User: The target is an AsnC family transcriptional regulator from Acidianus.

Target sequence: MNLNESSGKPVSAIVLVNTDAGGEEEVYNRLREMKEVSQVFIVYGVYDVVAVVEASDMETLRNFISSSIRKIPKVRSTLTMIIMESKLQEKA

Starting nanobody, numbered sequentially rather than by an antibody scheme: QVQLVESGGGLVQAGGSLRLSCAASGFTSTILIMHWYRQAPGKEREWVAAITIGKGRTHYADSVKGRFTISRDNAKNTVYLQMNSLKPEDTAVYYCNVIALDPDLSVLQYWGQGTQVTVSA

This is the structural model for those sequences.
């Protein structure tokens, strides 16, 4: 039984954020202060801000995204990519 | 190109210590998380420890908590695994693993070639 192999391993997601025009820096600053957010970037492209989020389990992660990130002023939409590390394409 | 180079493995008696290093170079993508995994002969690869880039939070498998410490040196782009109070059960090939975000928003993982750790009774 391998249930405890990943006990303590965090779950992570990439949250792609579109903001209102000119809202990128405000959203970036709000995200970088949240403990669940390990990294945040302003980007150029289809999305405006990318946040890397971690939590102790999937339910906690989903609740944080829905109740905290989506309610930030000037956030227009979000797309969440759950990182399934066992399914990632390997390089090297 | 991208390279992950593990070092610091070897033969040690039970109760001893080793410090593994993983030097990451050649990344054009943003590193998100660095892991240590290990694989003993005939067993599945198992997760050992993680450090998230940015805030530097650390996480450990139950089997190594209190004995192993993951850390990093941003100046050298290197991650370490300090292994204390080693047991024969820790015998394995230890692999460095990096999760990275490419500019096109693909999430990819990279593996080093591994370093052997052997703990004798």
């Amino acid at each position: 039984m391998n249930l405890n192999e990943s006990s303590g391993k965090p779950v992570s997601a990439i949250v792609l954020v579109n903001t209102d025009a000119g809202g990128e820096e405000e959203v970036y600053n709000r995200l970088r202060e949240m403990k669940e957010v390990s990294q945040v970037f302003i980007v150029y492209g289809v999305y405006d801000v990318v946040a890397v989020v971690e939590a102790s389990d999937m339910e906690t992660l989903r609740n944080f995204i829905s109740s905290s990130i989506r309610k930030i002023p000037k956030v227009r939409s979000t797309l969440t990519m759950i990182i399934m590390e066992s399914k990632l394409q390997e390089k090297a | 190109q991208v390279q992950l180079v593990e070092s610091g493995g070897g033969l040690v008696q039970a109760g001893g210590s080793l410090r593994l290093s993983c030097a990451a170079s050649g990344f054009t993508s943003t590193i998100l998380i660095m892991h240590w995994y290990r694989q003993a002969p005939g067993k599945e690869r198992e997760w050992v420890a993680a450090i998230t880039i940015g805030k530097g939070r650390t996480h450990y498998a139950d089997s190594v908590k209190g004995r192993f410490t993951i850390s990093r040196d941003n100046a050298k782009n290197t991650v370490y695994l300090q292994m204390n109070s080693l047991k024969p059960e820790d015998t394995a090939v230890y692999y460095c693993n990096v999760i990275a975000l490419d500019p096109d928003l693909s999430v990819l993982q990279y593996w080093g070639q591994g370093t052997q750790v052997t703990v004798s009774a």

Reply: All structures and binding effects here are computed, not measured.

User: Would a binder with Leu32Ile, Arg57Gln and Ser106Gln bind better or worse?

Reply: Far better, as predicted, so it becomes the current lead. In CDR1, Ile32 keeps target Val52 and adds Gln39. In CDR2, Gln57 loses a salt bridge to target Glu54, while binder Lys55 gains a backbone hydrogen bond to target Ser38. Binder position 106 makes no lasting contact. No single replacement can take the credit.

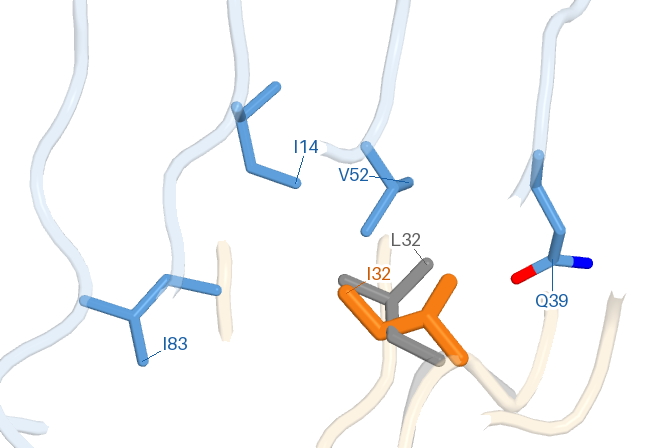
Leu32Ile, with the old side chain gray, the new one orange, and target residues including Gln39 and Val52 blue. These views use one predicted model apiece and draw its polar contacts as dashes; only those that persist from model to model count as bonds in the text.

User: Is binding lower or higher after Thr52Val, Val107Ile and Leu108His?

Reply: Lower, in the model. In CDR3, Ile107 adds target Met81 and His108 still meets target Lys91. Binder Val52 shifts from target Ser38 to Glu54, and the backbone bond to Ser38 disappears, perhaps outweighing the extra packing.

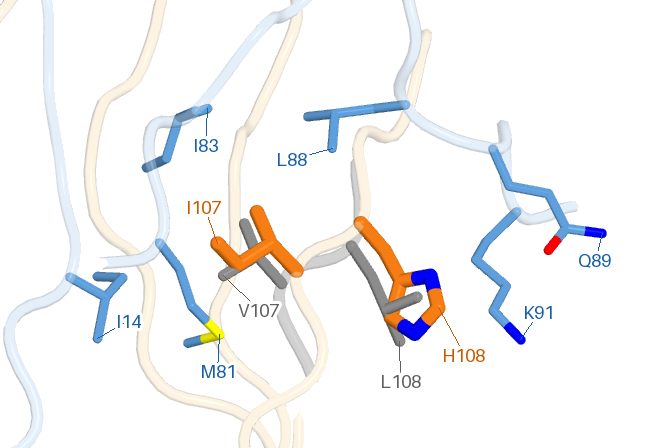
Val107Ile and Leu108His beside target Met81, Ile83 and Lys91.

User: In which direction do Thr52Trp, Leu105Phe and Tyr110Gln push binding?

Reply: Downward, by prediction. Trp52 spreads onto target Pro10, Ser12 and Glu54, and Phe105 adds target Leu16, but Gln110 nearly lets go of target Lys91. The new rings apparently fail to compensate.

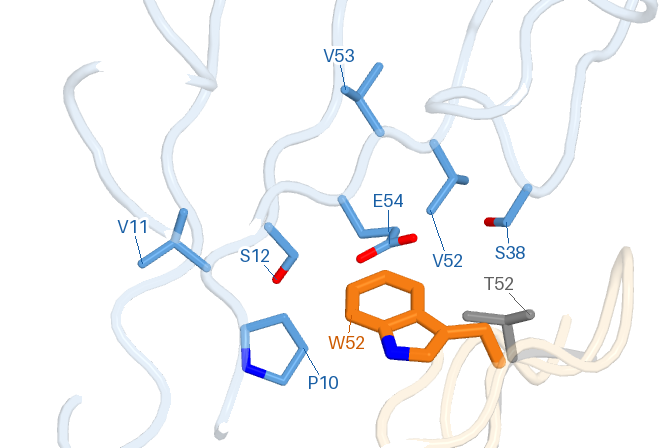
Thr52Trp among target Pro10, Ser12, Ser38 and Glu54.

User: What's the effect of Gly54Thr with Leu101Pro?

Reply: Strongly negative in the prediction, with no reliable bound arrangement. Gly54 originally grazes target Ser38 and Gln39, and Leu101 grazes target Phe41 and Val50. Losing glycine's flexibility or adding rigid proline may distort their loops.

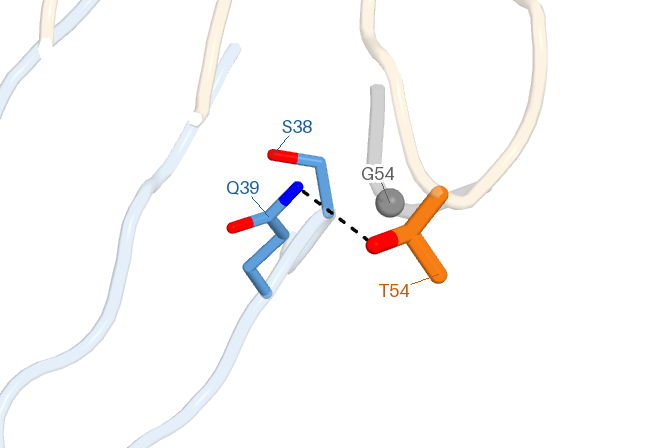
Gly54Thr near target Ser38 and Gln39.

User: Would the variant with Ile31Val and Ile99Val bind better or worse than the current lead?

Reply: Neither; predicted binding is about the same, so the lead stands. Binder position 31 still only brushes target Gln39. The shorter Val99 keeps target Ile83 but loses Glu85, which framework Tyr37 and Arg45 pick up, possibly compensating.

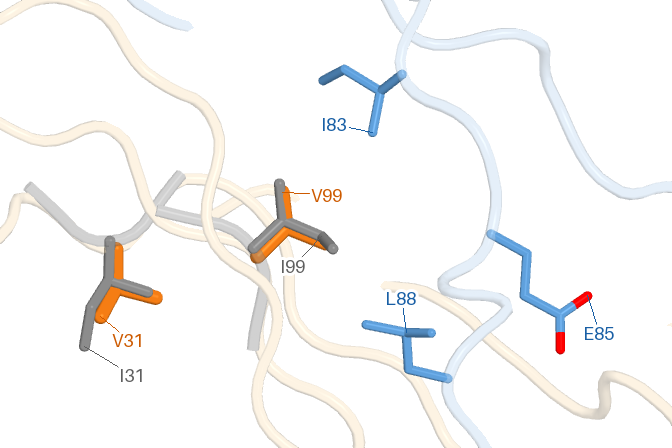
Ile99Val and Ile31Val, shown with target Ile83, Glu85 and Leu88.

User: Is binding lower or higher after Thr52His and Ile99Arg?

Reply: Much lower, as computed, and no trustworthy complex emerges. Thr52 originally rests on target Ser38, and Ile99 on target Ile83 and Glu85. Arginine's charge may suit that partly hydrophobic patch poorly, though histidine could also be responsible.

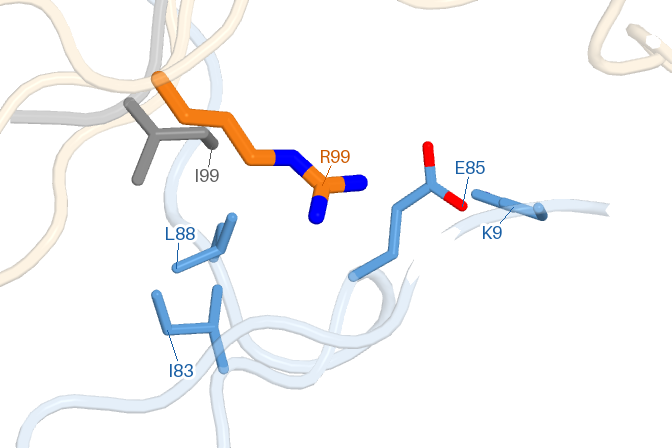
Ile99Arg near target Lys9, Ile83 and Glu85.

User: Which way do Ile32Val and Thr52Leu push binding?

Reply: Nowhere; modelled binding stays put, and neither is kept. The smaller Val32 holds target Val52 but loses Gln39, while the longer Leu52 reaches target Glu54 as well as Ser38. Gains and losses seem to cancel.

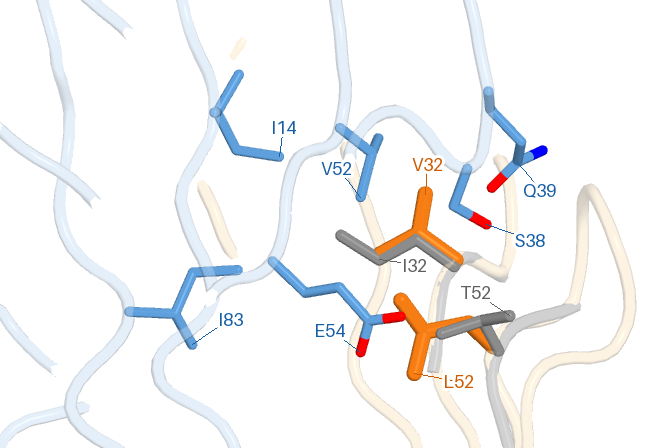
Ile32Val and Thr52Leu with target Ser38, Gln39, Val52 and Glu54.

User: What's the effect of Ile33Val, Lys55Tyr and Gln109Trp?

Reply: Sharply negative, by prediction, leaving the binder's placement uncertain. Ile33 is peripheral, but Lys55 hydrogen-bonds to the target backbone at Arg32, Met34 and Val37, and Gln109 does so at Glu85. Bulky aromatics probably cannot reproduce that network.

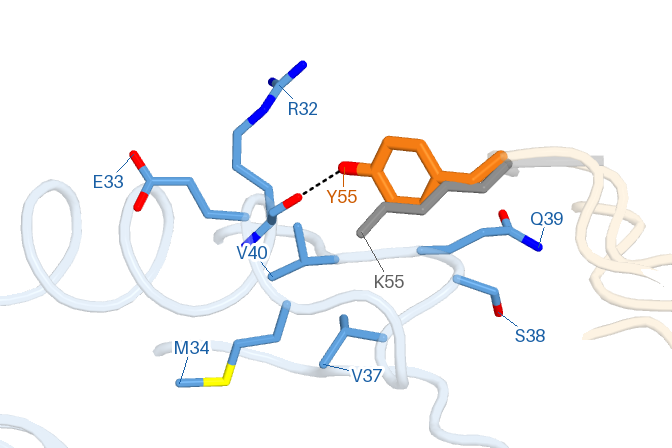
Lys55Tyr beside target Arg32, Met34 and Val37.

User: Would a binder carrying Gly54His and Lys55His bind better or worse?

Reply: Far worse, the model suggests, with no dependable pose. Histidine lacks lysine's reach and three-donor amino group, so it plausibly misses the target backbone. Replacing Gly54 beside target Ser38 may also contribute.

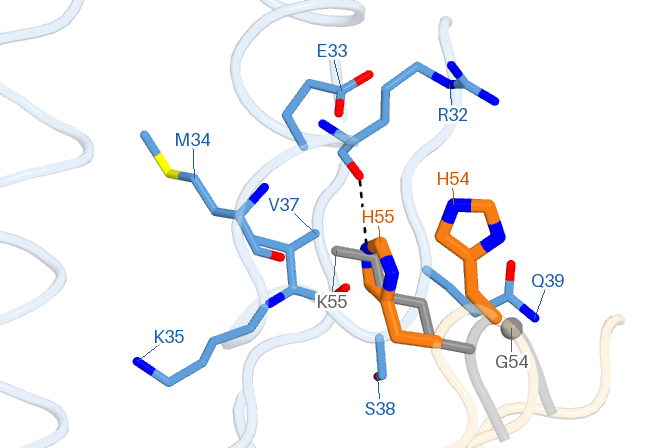
Lys55His and Gly54His near target Arg32, Met34, Val37 and Ser38.

User: Is binding lower or higher after Ile32Thr and Gln109His?

Reply: Neither; it is predicted to be essentially the same, and the lead stays. Thr32, branched like isoleucine, keeps target Gln39 and Val52. His109 trades bonds to target Glu85, Gln89 and Lys91 for one to Ser86. New contacts from binder Ile31 and Tyr37 may offset this.

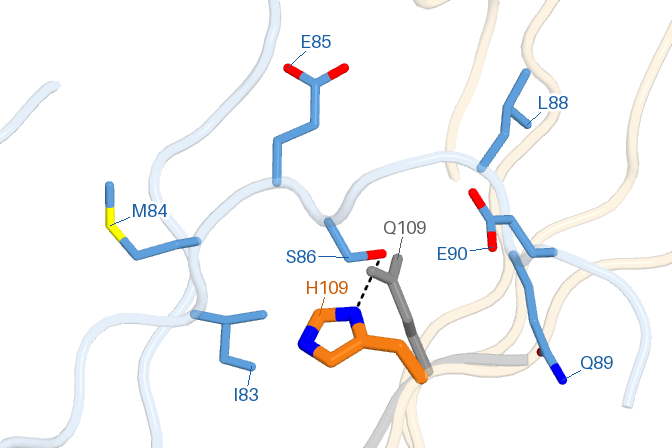
Gln109His beside target Glu85, Ser86 and Leu88.

User: In which direction do Gly54Ala and Val107Thr move binding?

Reply: Downward, as modelled. Ala54 gains packing against target Gln39, but the hydrogen bonds to target Ser38 and Glu54 go. Thr107 keeps target Ile14 and Ile83 yet loses Leu88; its hydroxyl probably suits this greasy patch less well.

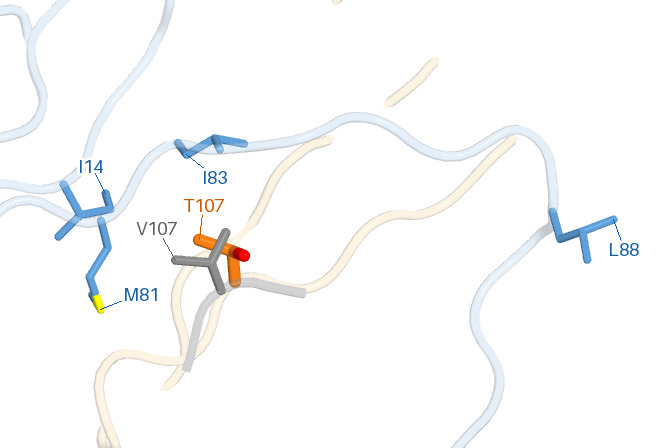
Val107Thr among target Ile14, Ile83 and Leu88.

User: What's the effect of Gly54Glu with Gln57Asn?

Reply: Negative, by prediction. The binder's new glutamate forms a salt bridge with target Arg32, but the shorter Asn57 releases target Lys35. The bonds to target Ser38 and Glu54 vanish again, which may cost more than the charge pair gains.

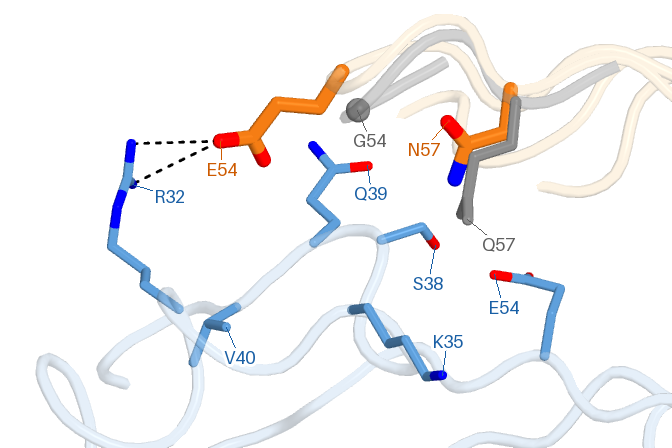
Gly54Glu and Gln57Asn with target Arg32, Lys35 and Gln39.

User: Would the variant with Thr52Ser and Asp102Ser bind better or worse?

Reply: Better, in the prediction, and this step gives the new current lead. Ser52 only skims target Ser38, where threonine packs, and framework Trp47 gains target Pro10. Binder position 102 sheds a charge but has no stable contact either way. The contacts don't clearly explain the gain.

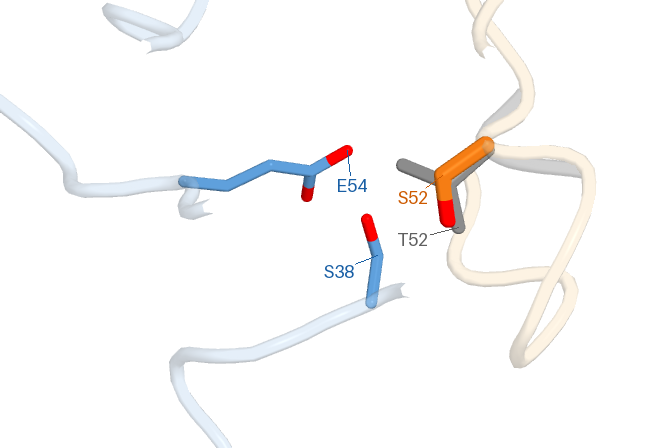
Thr52Ser near target Ser38 and Glu54.

User: Is binding lower or higher after His59Val and Gln109Arg?

Reply: Far lower, as computed. Val59 in CDR2 still touches target Pro10 but cannot keep histidine's hydrogen bond to target Glu54. Arg109 gains a salt bridge with target Glu85 but approaches positively charged target Lys9. Both the lost bond and repulsion could matter.

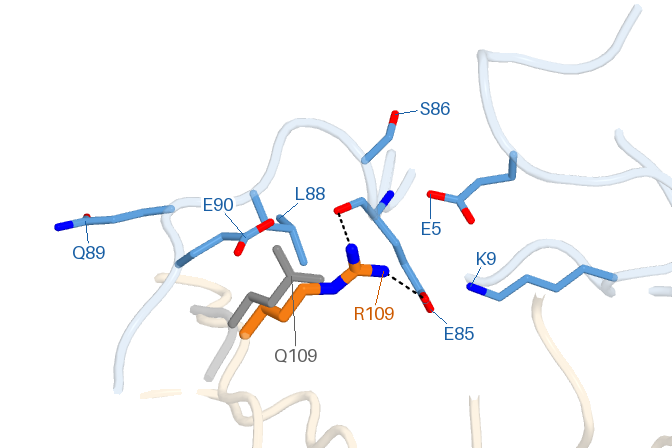
Gln109Arg near target Lys9, Glu85 and Leu88.

User: Which way do Gln57Asn and Ile99Trp push binding?

Reply: Nowhere much, by prediction, so neither is carried forward. Asn57 now hydrogen-bonds to target Lys35 and Glu54, which the lead's glutamine only brushes. Trp99 adds target Leu88 to Ile83 and Glu85. There seems to be room for bulk, without evident benefit.

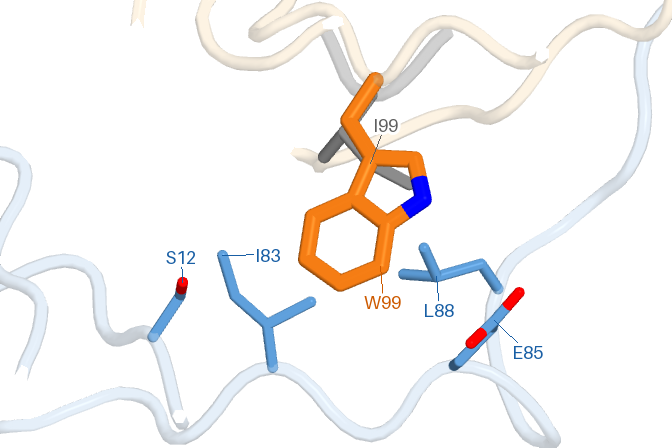
Ile99Trp beside target Ile83, Glu85 and Leu88.

User: What's the effect of His59Tyr with Leu101Tyr?

Reply: Negative, in the model. Tyr59 preserves histidine's contacts with target Pro10 and Glu54. Tyr101 keeps target Ile14 and adds Val50, which binder Leu105 loses, and the backbone bond to target Ser38 breaks. The larger rings may displace their neighbours.

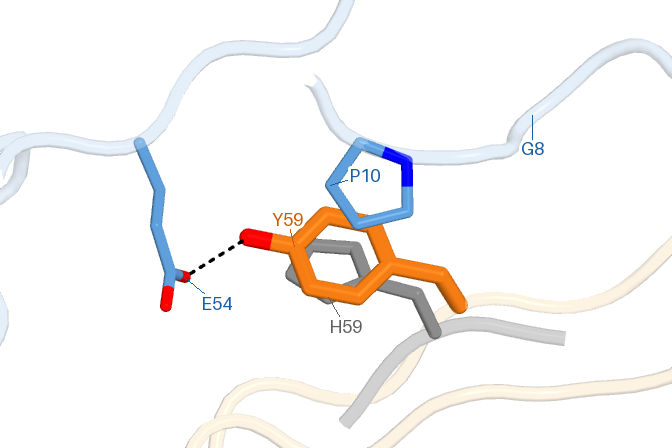
His59Tyr with target Gly8, Pro10 and Glu54.

User: Would the variant with Gly54Phe, Leu105Gly and Leu108Pro bind the target better or worse than the current lead?

Reply: Much worse, as predicted, with no credible bound arrangement. Phenylalanine may crowd target Ser38 and Gln39, and Gly105 removes the side chain lying against target Val50. Leu108 has no persistent contact, but proline could bend CDR3.

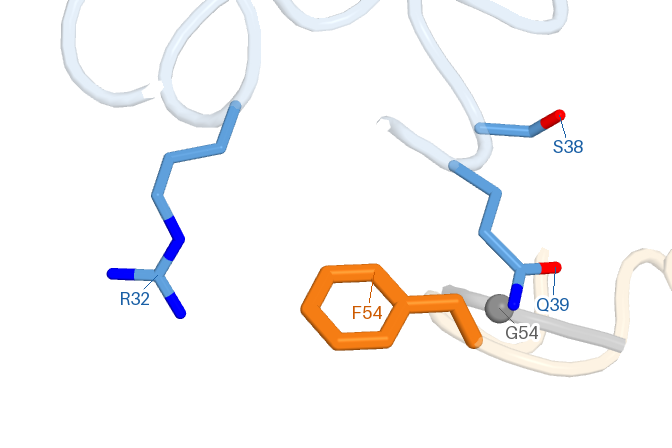
Gly54Phe near target Arg32, Ser38 and Gln39.

User: Is binding lower or higher after Ile99Tyr, Leu101Ser and Gln109Leu?

Reply: Lower, by computation. Tyr99 adds a hydrogen bond to target Glu85, while nonpolar Leu109 loses one to that residue's backbone. Little Ser101 hardly reaches target Ile14, and the bonds to target Ser38 and Glu54 disappear. The losses seem to dominate.

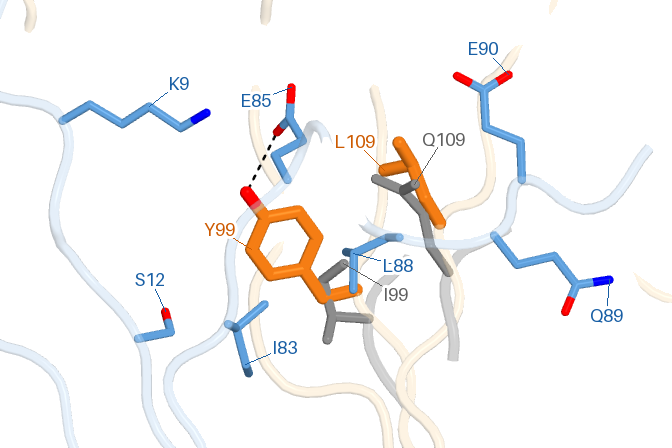
Gln109Leu and Ile99Tyr among target Ile83, Glu85 and Leu88.

User: In which direction do Ile31Val, Ile53Pro and Gly54Ile push binding?

Reply: Downward, in the prediction. All three original residues merely graze target Gln39; now Val31's backbone bonds to it and Ile54 leans on it, while Pro53 stays marginal. However, binder Lys55 loses its backbone bond to target Ser38, and CDR3 lets go of target Val50 and loosens on Ile83, suggesting a shifted fit.

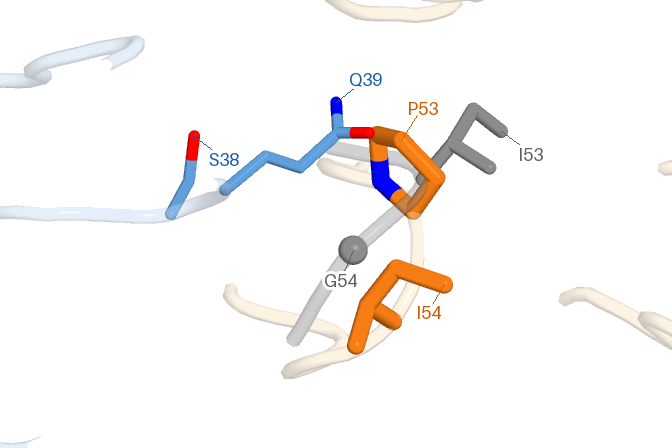
Gly54Ile and Ile53Pro beside target Ser38 and Gln39.

User: Which design is best overall?

Reply: The one carrying Leu32Ile, Thr52Ser, Arg57Gln, Asp102Ser and Ser106Gln. It is predicted to bind far better than the start, with moderate confidence in its interface.

Its sequence: QVQLVESGGGLVQAGGSLRLSCAASGFTSTIIIMHWYRQAPGKEREWVAAISIGKGQTHYADSVKGRFTISRDNAKNTVYLQMNSLKPEDTAVYYCNVIALSPDLQVLQYWGQGTQVTVSA

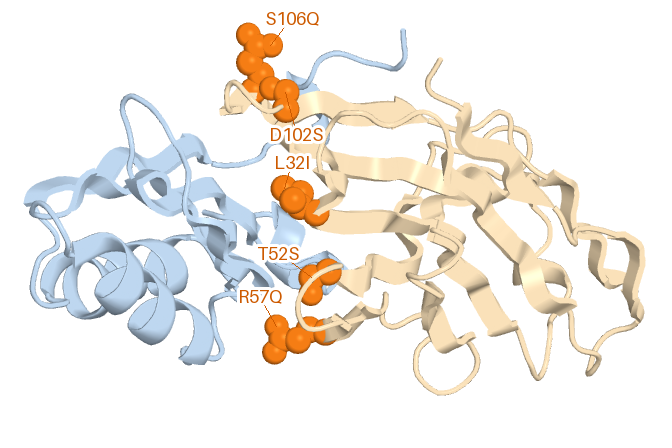
The whole final complex, with the target pale blue, the binder pale orange and side chains that differ from the start as orange spheres.

User: What does this target want from a binder?

Reply: The predictions favor a polar CDR2 anchor: Lys55 reaching the target backbone at Arg32, Met34 and Val37 and pairing with Ser38, plus His59 meeting target Pro10 and Glu54. They also favor aliphatic side chains at binder positions 32, 99, 101, 105 and 107, covering target Ile14, Val50, Val52, Ile83 and Leu88. Around these, binder Trp47 covers target Gly8 to Pro10, while Gln109 and Tyr110 follow the target's Glu85 to Lys91 stretch.

On the binder, positions 32 and 99 tolerate several uncharged alternatives, histidine is tolerated at 109, and serine is favored at 52. Because every step combines replacements, individual preferences remain inferences. The predictions favor keeping Gly54 and avoiding aromatics at 52 or 55, arginine at 99 or 109, new loop prolines, and polar replacements at 101 or 107.